Shaping a minibinder to the surface of FlhE

This site on FlhE, a protein from Erwiniaceae, posed a problem of mixed chemistry. Aromatic rings and cysteines, which suit nonpolar partners, lay among charged side chains and loop backbone, which need polar partners if they are to give up water. A 91-residue minibinder had to accommodate both. All complexes described here were modeled, and all binding outcomes were predictions drawn from them rather than measurements.

Target sequence: MWRWLTLCLLFALTSGEGRATMASASLSQPGQRLMQKGQWYSFHLGQLPKDYIGTIRSLSWQINSAVAWPKPPTIFLCLNQYCQRLDTVAGRSMRFAGLASRGEWQFKIQLPGYGAQQPPIPVLNINLTVNSHIENE

Starting binder: SNFFSEEIVIEAPKIFLKILKEIQKNKEDYEELKRLFEEGNEKKFEELFLSIFKDFLKDNGLGDYSKKEKVQLFALVSEQFVVHLEVKRAN

Predicted complex (target, then binder):
């Protein structure tokens, strides 16, 4: 009885070894000073390197500010025309899962309210990491 | 279990991109959806989008979804189209 359980464990371990097609790639954009409430700020991250294009499984992002955010900004993350609203300045999402990762990545950020943002919010950089399943040749 | 099936959640972005491309080629439908969105006429927006969505499923051989799956897919795809229009308005 217990010898059969050992064989099942060995099969389970070996069946998992063939999955070496996952890859992770990052895009980064230098920041901007956010000086006007209600204005949309675009951060164009460009395209992933060709070797990292695949089927998206998850992504993570970080919008780095030198100061605390006084109120949550409105944030869109877009891959081409596919956009998602993000609830946080840093996090993880699976809402892009299943899409090809090829295309233009962009953040759009808006501060709530009207008028000048005092003090300005200095965004130092934005980072995006895309985890994909890569199909070789 | 979630409100949406895992298969529908994974398929909805792909379907959205295909239907968006078709709507953008048909400028009459795109501009009418945009006008209804800007007016806040949710009822007429949903009615028009549902009509387009049903035709899309039929024309692309996607009629095999269950009634429940079609409702779920419509909810996800229509919401995604609203986000698309929100982003366009932000430009």
């Amino acid at each position: 009885m217990w010898r059969w359980l050992t064989l099942c464990l060995l099969f389970a371990l070996t069946s998992g070894e063939g999955r070496a097609t996952m890859a992770s790639a990052s895009l980064s954009q230098p920041g901007q000073r956010l000086m006007q409430k209600g204005q949309w700020y675009s951060f164009h991250l460009g395209q992933l390197p060709k070797d990292y294009i695949g089927t998206i499984r998850s992504l993570s992002w970080q919008i780095n500010s030198a100061v605390a955010w006084p109120k949550p900004p409105t944030i869109f993350l877009c891959l081409n025309q596919y956009c998602q609203r993000l609830d946080t300045v840093a996090g993880r999402s699976m809402r892009f899962a299943g899409l090809a990762s090829r295309g233009e990545w962009q953040f759009k950020i808006q501060l709530p309210g009207y008028g000048a943002q005092q003090p300005p919010i200095p965004v130092l950089n934005i980072n995006l990491t895309v985890n994909s399943h890569i199909e070789n040749e | 279990s979630n409100f949406f099936s895992e298969e529908i959640v994974i398929e909805a972005p792909k379907i959205f991109l295909k239907i968006l491309k078709e709507i953008q080629k048909n400028k009459e439908d795109y501009e009418e959806l945009k006008r209804l969105f800007e007016e806040g006429n949710e009822k007429k927006f949903e009615e028009l989008f549902l009509s387009i969505f049903k035709d899309f499923l039929k024309d692309n051989g996607l009629g095999d979804y269950s009634k429940k799956e079609k409702v779920q897919l419509f909810a996800l795809v229509s919401e995604q189209f609203v986000v698309h229009l929100e982003v366009k308005r932000a430009n």

The binder's first helix lay along target Gln81, Tyr82 and the loop around Leu99. Its fourth helix crossed strands bearing target Phe76, Cys83 and Lys108, and its tail reached target Trp40. Each mutant was made from, and compared with, the best design so far, the incumbent.

The first mutant had valine in place of Pro13, which touched target Tyr82 and Leu99, and tyrosine in place of Phe16, which also met Tyr82. The model expected binding to fall. Both newcomers kept those partners, but the binder shifted. It gained contacts with the target's Arg95 loop while its Leu20 and Gln24 lost target Gln81, apparently a poor exchange.

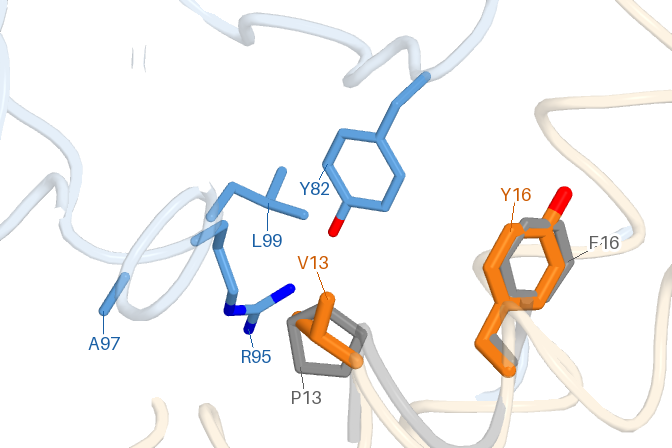
Valine at 13 and tyrosine at 16 near target Tyr82 and Leu99, with the old binder overlaid on the new pose (old side chains gray, new orange, target blue). The close-ups each come from a single predicted structure, whose polar contacts are dashed; the text goes by what most predictions agree on, which may be fewer bonds.

Next came glycine in place of Pro13, arginine in place of Gln80, glutamine in place of Glu86 and phenylalanine in place of Val87. Gln80 had hydrogen-bonded to target Gln84 and the Cys83 backbone, Glu86 had paired with target Arg85, and Val87 had rested on target Phe76, Cys78, Cys83 and Lys108. Predicted affinity dropped steeply. No reliable pose emerged, and blame could not be apportioned.

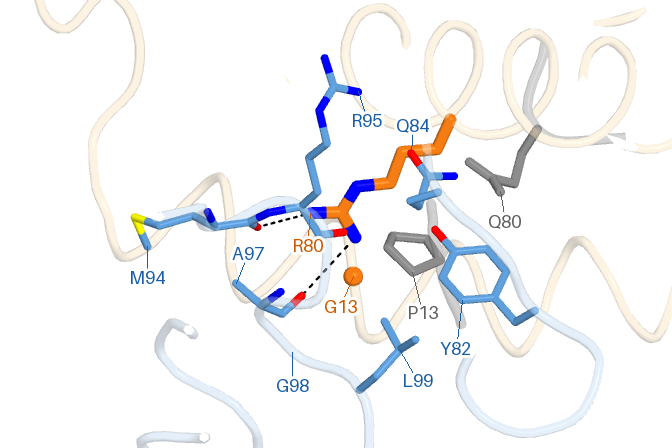
Arginine at 80 and glycine at 13, with target Tyr82, Gln84 and Leu99.

Another mutant carried phenylalanine in place of Leu17, histidine in place of Leu20, serine in place of Gln24 and lysine in place of Ala90. Leu17 had touched target Tyr82 and Leu99, Leu20 and Gln24 target Gln81, and Ala90 target Trp40. The computed verdict was strongly unfavorable. The binder could not be placed with confidence, perhaps because both ends of the interface were disturbed.

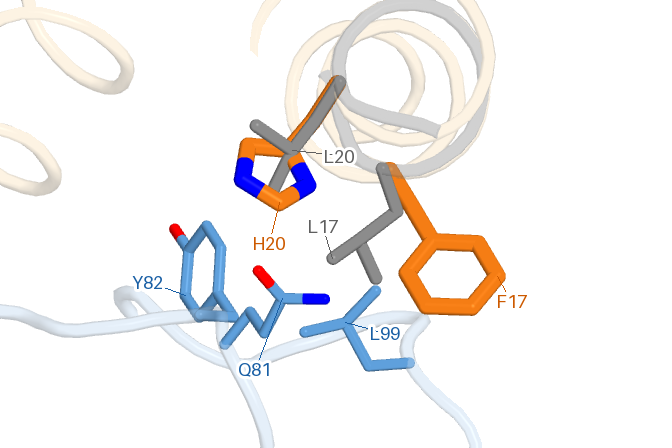
Phenylalanine at 17 and histidine at 20, overlaid on the earlier pose beside target Gln81, Tyr82 and Leu99.

In the tail, glycine went in place of Ala90, the neighbor of target Trp40, and proline in place of Asn91, which hydrogen-bonded to target Lys108. The modeled binder held the target much less firmly. Both new residues only grazed Trp40. Glycine offers no side chain to an indole ring, and proline has no side-chain amide for a lysine, so either could have loosened the tail.

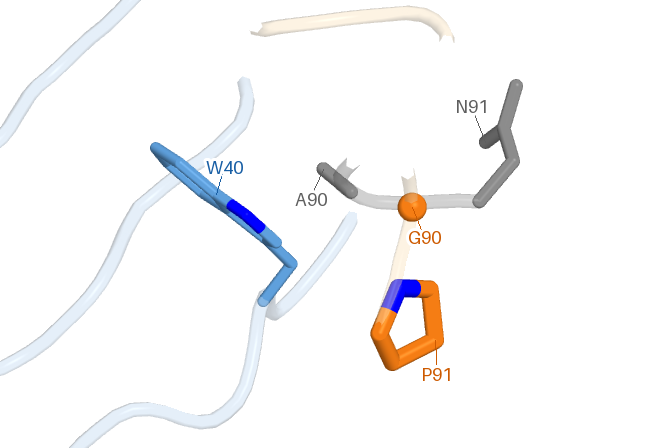
Glycine at 90 and proline at 91 near target Trp40, with the old binder overlaid on the new pose.

Isoleucine was then tried in place of Leu20, beside target Gln81, with glutamine in place of Glu86, the salt-bridge partner of target Arg85. The model expected binding to fall sharply. Ile20 still met Gln81, but Gln86 merely brushed target Phe76, and the pose moved. The missing charge and isoleucine's different branching were both plausible causes.

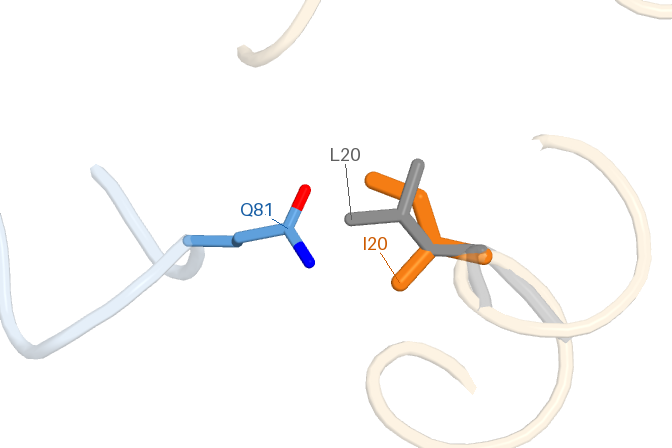
Isoleucine at 20 beside target Gln81, with the old binder overlaid on the new pose.

The next mutant combined methionine in place of Pro13, leucine in place of His84, histidine in place of Val87 and valine in place of Ala90. His84 had only skimmed target Gln81, while the others met target Tyr82, Phe76 and Trp40, respectively. Predicted affinity moved far downward. There was no dependable pose, though a polar ring at 87 seemed an awkward match for that largely nonpolar patch.

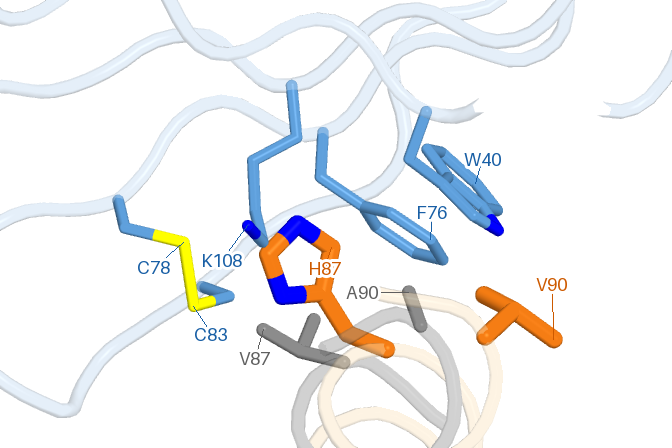
Histidine at 87 and valine at 90, overlaid on the earlier pose near target Trp40, Phe76 and Cys83.

Aspartate in place of Asn41, a loop residue without steady target contact, was paired with isoleucine in place of Ala90, next to target Trp40. The computed call was favorable, and this mutant became the incumbent. Ile90 reached target Phe76 and Lys108 as well as Trp40, although binder Asn91 lost its hydrogen bond. The larger hydrocarbon probably covered the aromatic surface better, but a contribution from Asp41 could not be excluded.

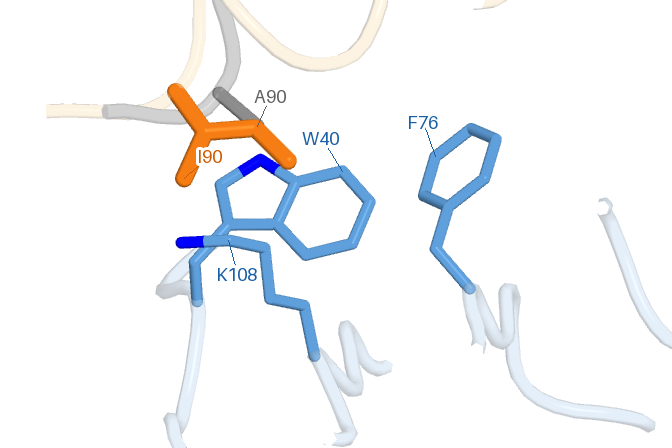
Isoleucine at 90 among target Trp40, Phe76 and Lys108.

Lysine then went in place of Pro13, against target Tyr82 and Leu99, and threonine in place of Val83, against target Phe76 and Cys83. The modeled binder held the target more firmly, and both replacements were carried forward. Each retained its neighbors, and Lys13 added hydrogen bonds to the backbone of target Arg95 and Ala97. Lysine plausibly suited this spot because its hydrocarbon stem could lie against nonpolar side chains while its amino group reached loop carbonyls. Its effect was not separated from threonine's.

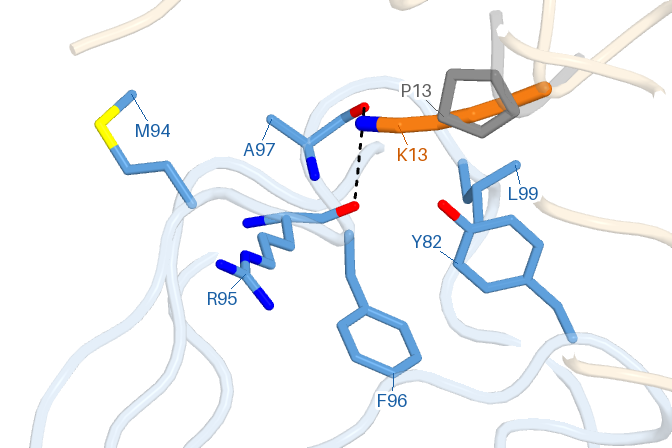
Lysine at 13 with target Tyr82, Arg95, Ala97 and Leu99.

A further mutant had tyrosine in place of Lys13, leucine in place of Gln80, tyrosine in place of His84 and arginine in place of Glu86. Lys13 and Gln80 had bonded to target backbone, whereas the other two now made only glancing contacts. The model expected a steep fall in binding. It found no convincing pose, possibly because leucine cannot reproduce glutamine's hydrogen bonds and tyrosine lacks lysine's flexible reach.

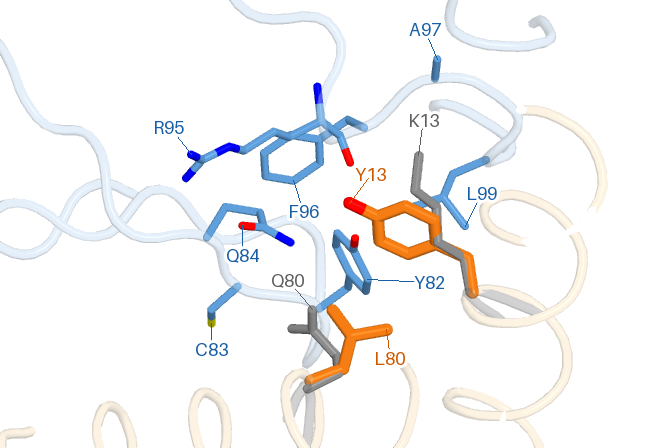
Tyrosine at 13 and leucine at 80, overlaid on the earlier pose near target Tyr82, Gln84 and Arg95.

Serine in place of Leu20, which leaned on target Gln81, came with valine in place of Ile90, which spanned target Trp40, Phe76 and Lys108. Predicted affinity declined greatly. The pose was uncertain, and since both side chains had shrunk, lost nonpolar surface was a reasonable suspect.

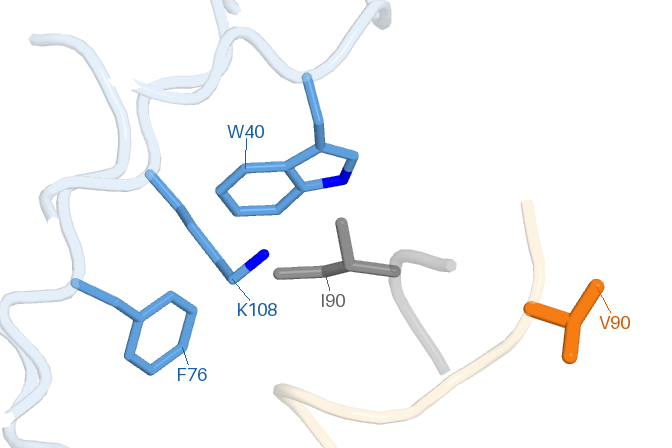
Valine at 90, overlaid on the earlier pose by target Trp40, Phe76 and Lys108.

The same positions, with the same neighbors, then received lysine in place of Leu20 and alanine in place of Ile90. The computed assessment was strongly unfavorable, and no trustworthy pose resulted. Alanine had supported a pose in the starting design, which cast some suspicion on the charge at 20, though the background had since changed.

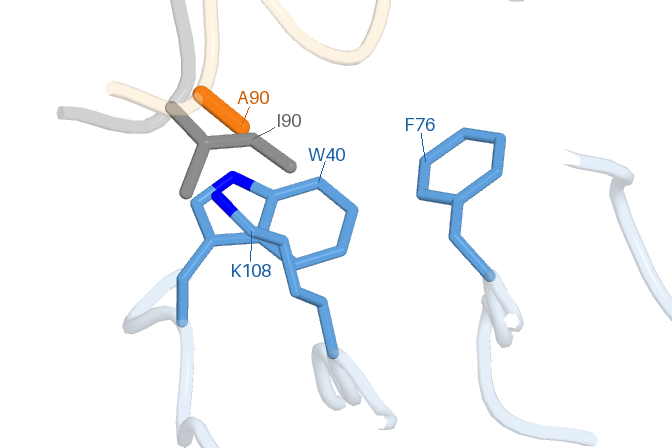
Alanine at 90 with target Trp40, Phe76 and Lys108.

Tryptophan was put in place of Leu17, by now only lightly touching target Tyr82 and Leu99, and glycine in place of Gln24, the hydrogen-bond partner of target Gln81. The modeled binder gripped far less firmly. Trp17 met Tyr82, but Gly24 had no steady partner, and binder Phe16 and Leu20 lost theirs. New contacts toward the binder's amino terminus evidently did not compensate. The bulky ring may have pried the helix away just as its hydrogen bond vanished.

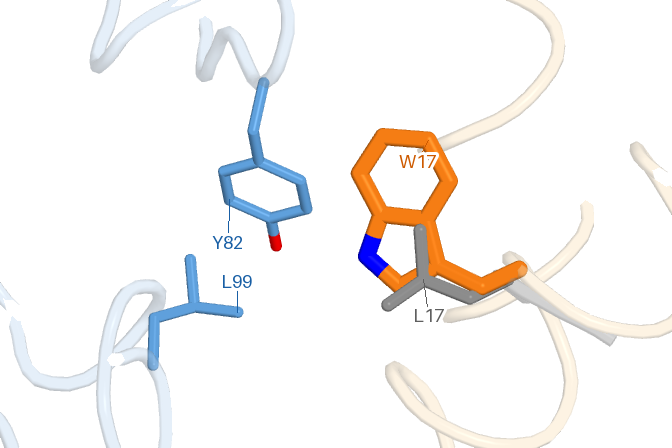
Tryptophan at 17 near target Tyr82 and Leu99, with the old binder overlaid on the new pose.

The following mutant had glutamate in place of both Lys21 and Asp59, phenylalanine in place of Leu73 and leucine in place of Arg89. None of these had steadily touched the target. The model expected binding to rise, and this became the incumbent. The new residues made no steady contact either, and binder Ile90 lost target Phe76, so contacts did not explain the gain. Helix stability or a more negative net charge might have contributed.

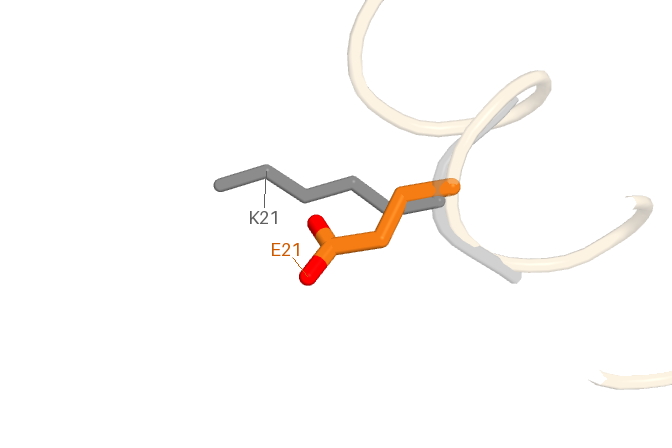
Glutamate at 21, with no target residue close enough to be drawn.

Alanine then went in place of both Gln24, bonded to target Gln81, and Val87, seated on target Phe76, Cys83 and Lys108. Predicted affinity moved sharply downward. Ala24 lost touch with the target, while Ala87 kept Phe76 and Cys83 and hydrogen-bonded to Lys108 through its backbone. Binder His84 and Glu86 also gained contacts, but apparently these could not make up for the trimmed side chains.

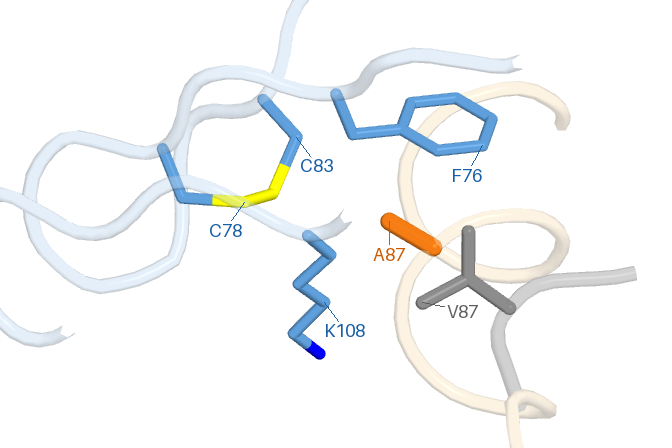
Alanine at 87 with target Phe76, Cys78, Cys83 and Lys108.

Valine in place of Ile10, which lay against target Gly98, accompanied arginine in place of Gln24, the partner of target Gln81. The computed call was decidedly unfavorable. Val10 preserved its contact, whereas Arg24 scarcely reached Gln81 and made no hydrogen bond. That pointed toward position 24, where glutamine's length and neutral amide seemed to fit.

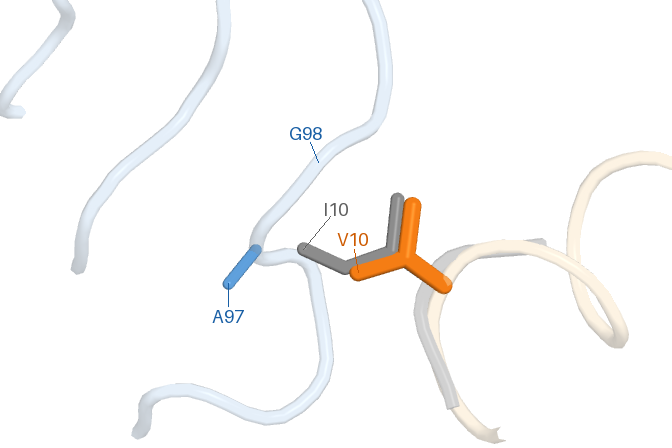
Valine at 10 beside target Ala97 and Gly98.

Arginine in place of Lys54, away from the interface, was combined with alanine in place of Val87, on the target's Phe76 patch. The modeled binder held the target less firmly. Ala87 again bonded to target Lys108 through its backbone, while binder Thr83 lost target Cys83. Alanine probably underfilled the site. The loss was smaller than when Gln24 had also become alanine, suggesting that the glutamine mattered in its own right.

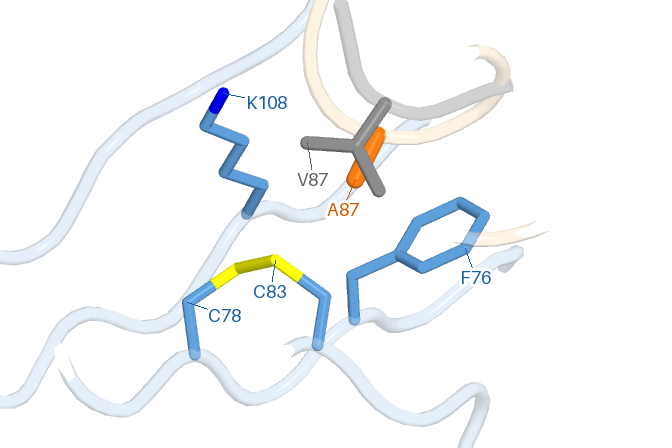
Alanine at 87 facing target Phe76, Cys83 and Lys108.

Leucine was tried in place of Phe16, against target Tyr82, with isoleucine in place of Val87, against target Phe76, Cys83 and Lys108. The model expected binding to fall steeply and could not settle on a pose. Conservative as they looked, one replacement removed a contact between aromatic rings and the other may have crowded a snug site.

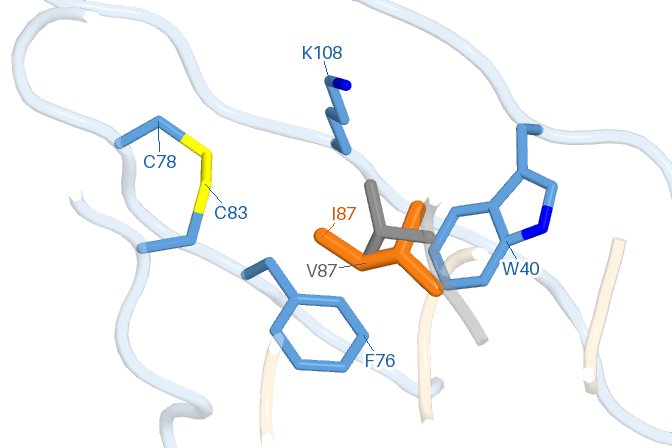
Isoleucine at 87 among target Phe76, Cys78, Cys83 and Lys108.

Another mutant carried tryptophan in place of Lys13 and histidine in place of Gln80, both of which had flanked target Tyr82 and bonded to target backbone. Predicted affinity dropped a long way, leaving no credible pose. Rigid rings probably could not put their donors where the flexible side chains had.

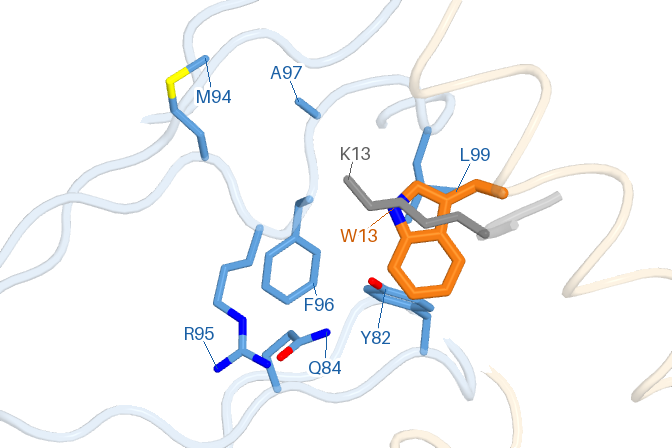
Tryptophan at 13, overlaid on the earlier pose near target Tyr82, Arg95 and Ala97.

The first helix then received leucine in place of both Lys13 and Phe16, arginine in place of Lys14 and tyrosine in place of Gln24. Lys14 had only grazed target Gly98, while the others engaged the target's Arg95 loop, Tyr82 and Gln81. The computed verdict was strongly unfavorable. No pose was secure, plausibly because the helix gave up hydrogen bonds at both ends of its contact face.

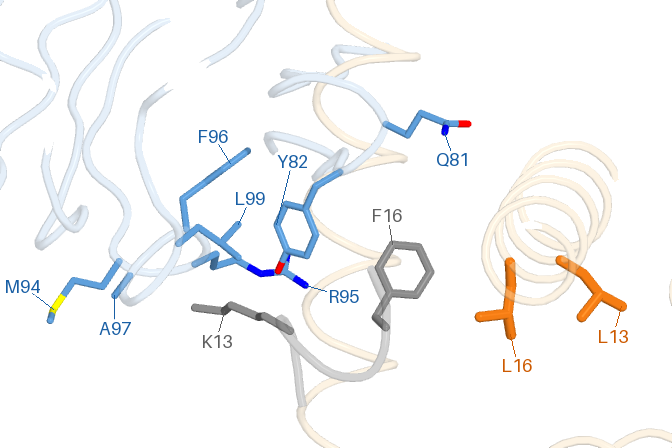
Leucines at 13 and 16, overlaid on the earlier pose near target Tyr82, Arg95 and Ala97.

The best design overall was therefore the incumbent carrying Lys13, Glu21, Asp41, Glu59, Phe73, Thr83, Leu89 and Ile90. It was predicted to bind far better than the starting design, with a confidently modeled interface.

Final binder: SNFFSEEIVIEAKKIFLKILEEIQKNKEDYEELKRLFEEGDEKKFEELFLSIFKDFLKENGLGDYSKKEKVQFFALVSEQFVTHLEVKLIN

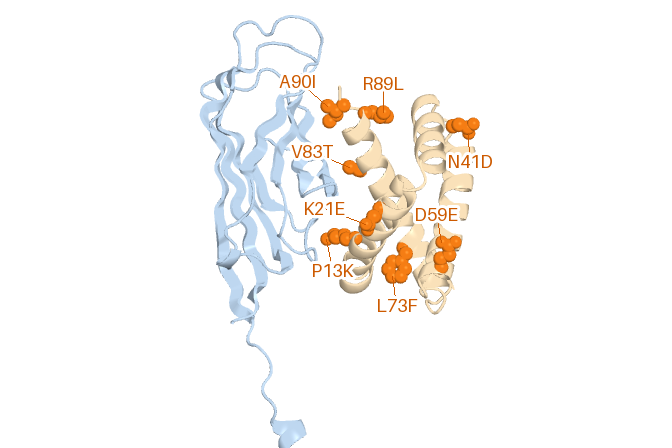
The final complex, with the target pale blue, the binder pale orange and side chains that differ from the start as orange spheres.

The predictions favored a binder that combined close nonpolar contact with well-placed hydrogen bonds. On the first helix, that meant lysine at 13 for the backbone of target Arg95 and Ala97, phenylalanine at 16 for target Tyr82, and leucine at 20 and glutamine at 24 for target Gln81, with Ile10 covering target Gly98. On the fourth helix and tail, it meant glutamine at 80 for target Gln84 and the Cys83 backbone, compact threonine at 83 and valine at 87 over the patch around target Cys83, and isoleucine at 90 against target Trp40 and Lys108.

The predictions disfavored mutants that put rings at 13 or 80, replaced Leu20 or Gln24, made 87 larger or smaller, or shrank 90. Because replacements always came in groups, these preferences remained inferences, best supported at 24 and 87, where several mutants retained a pose that could be examined.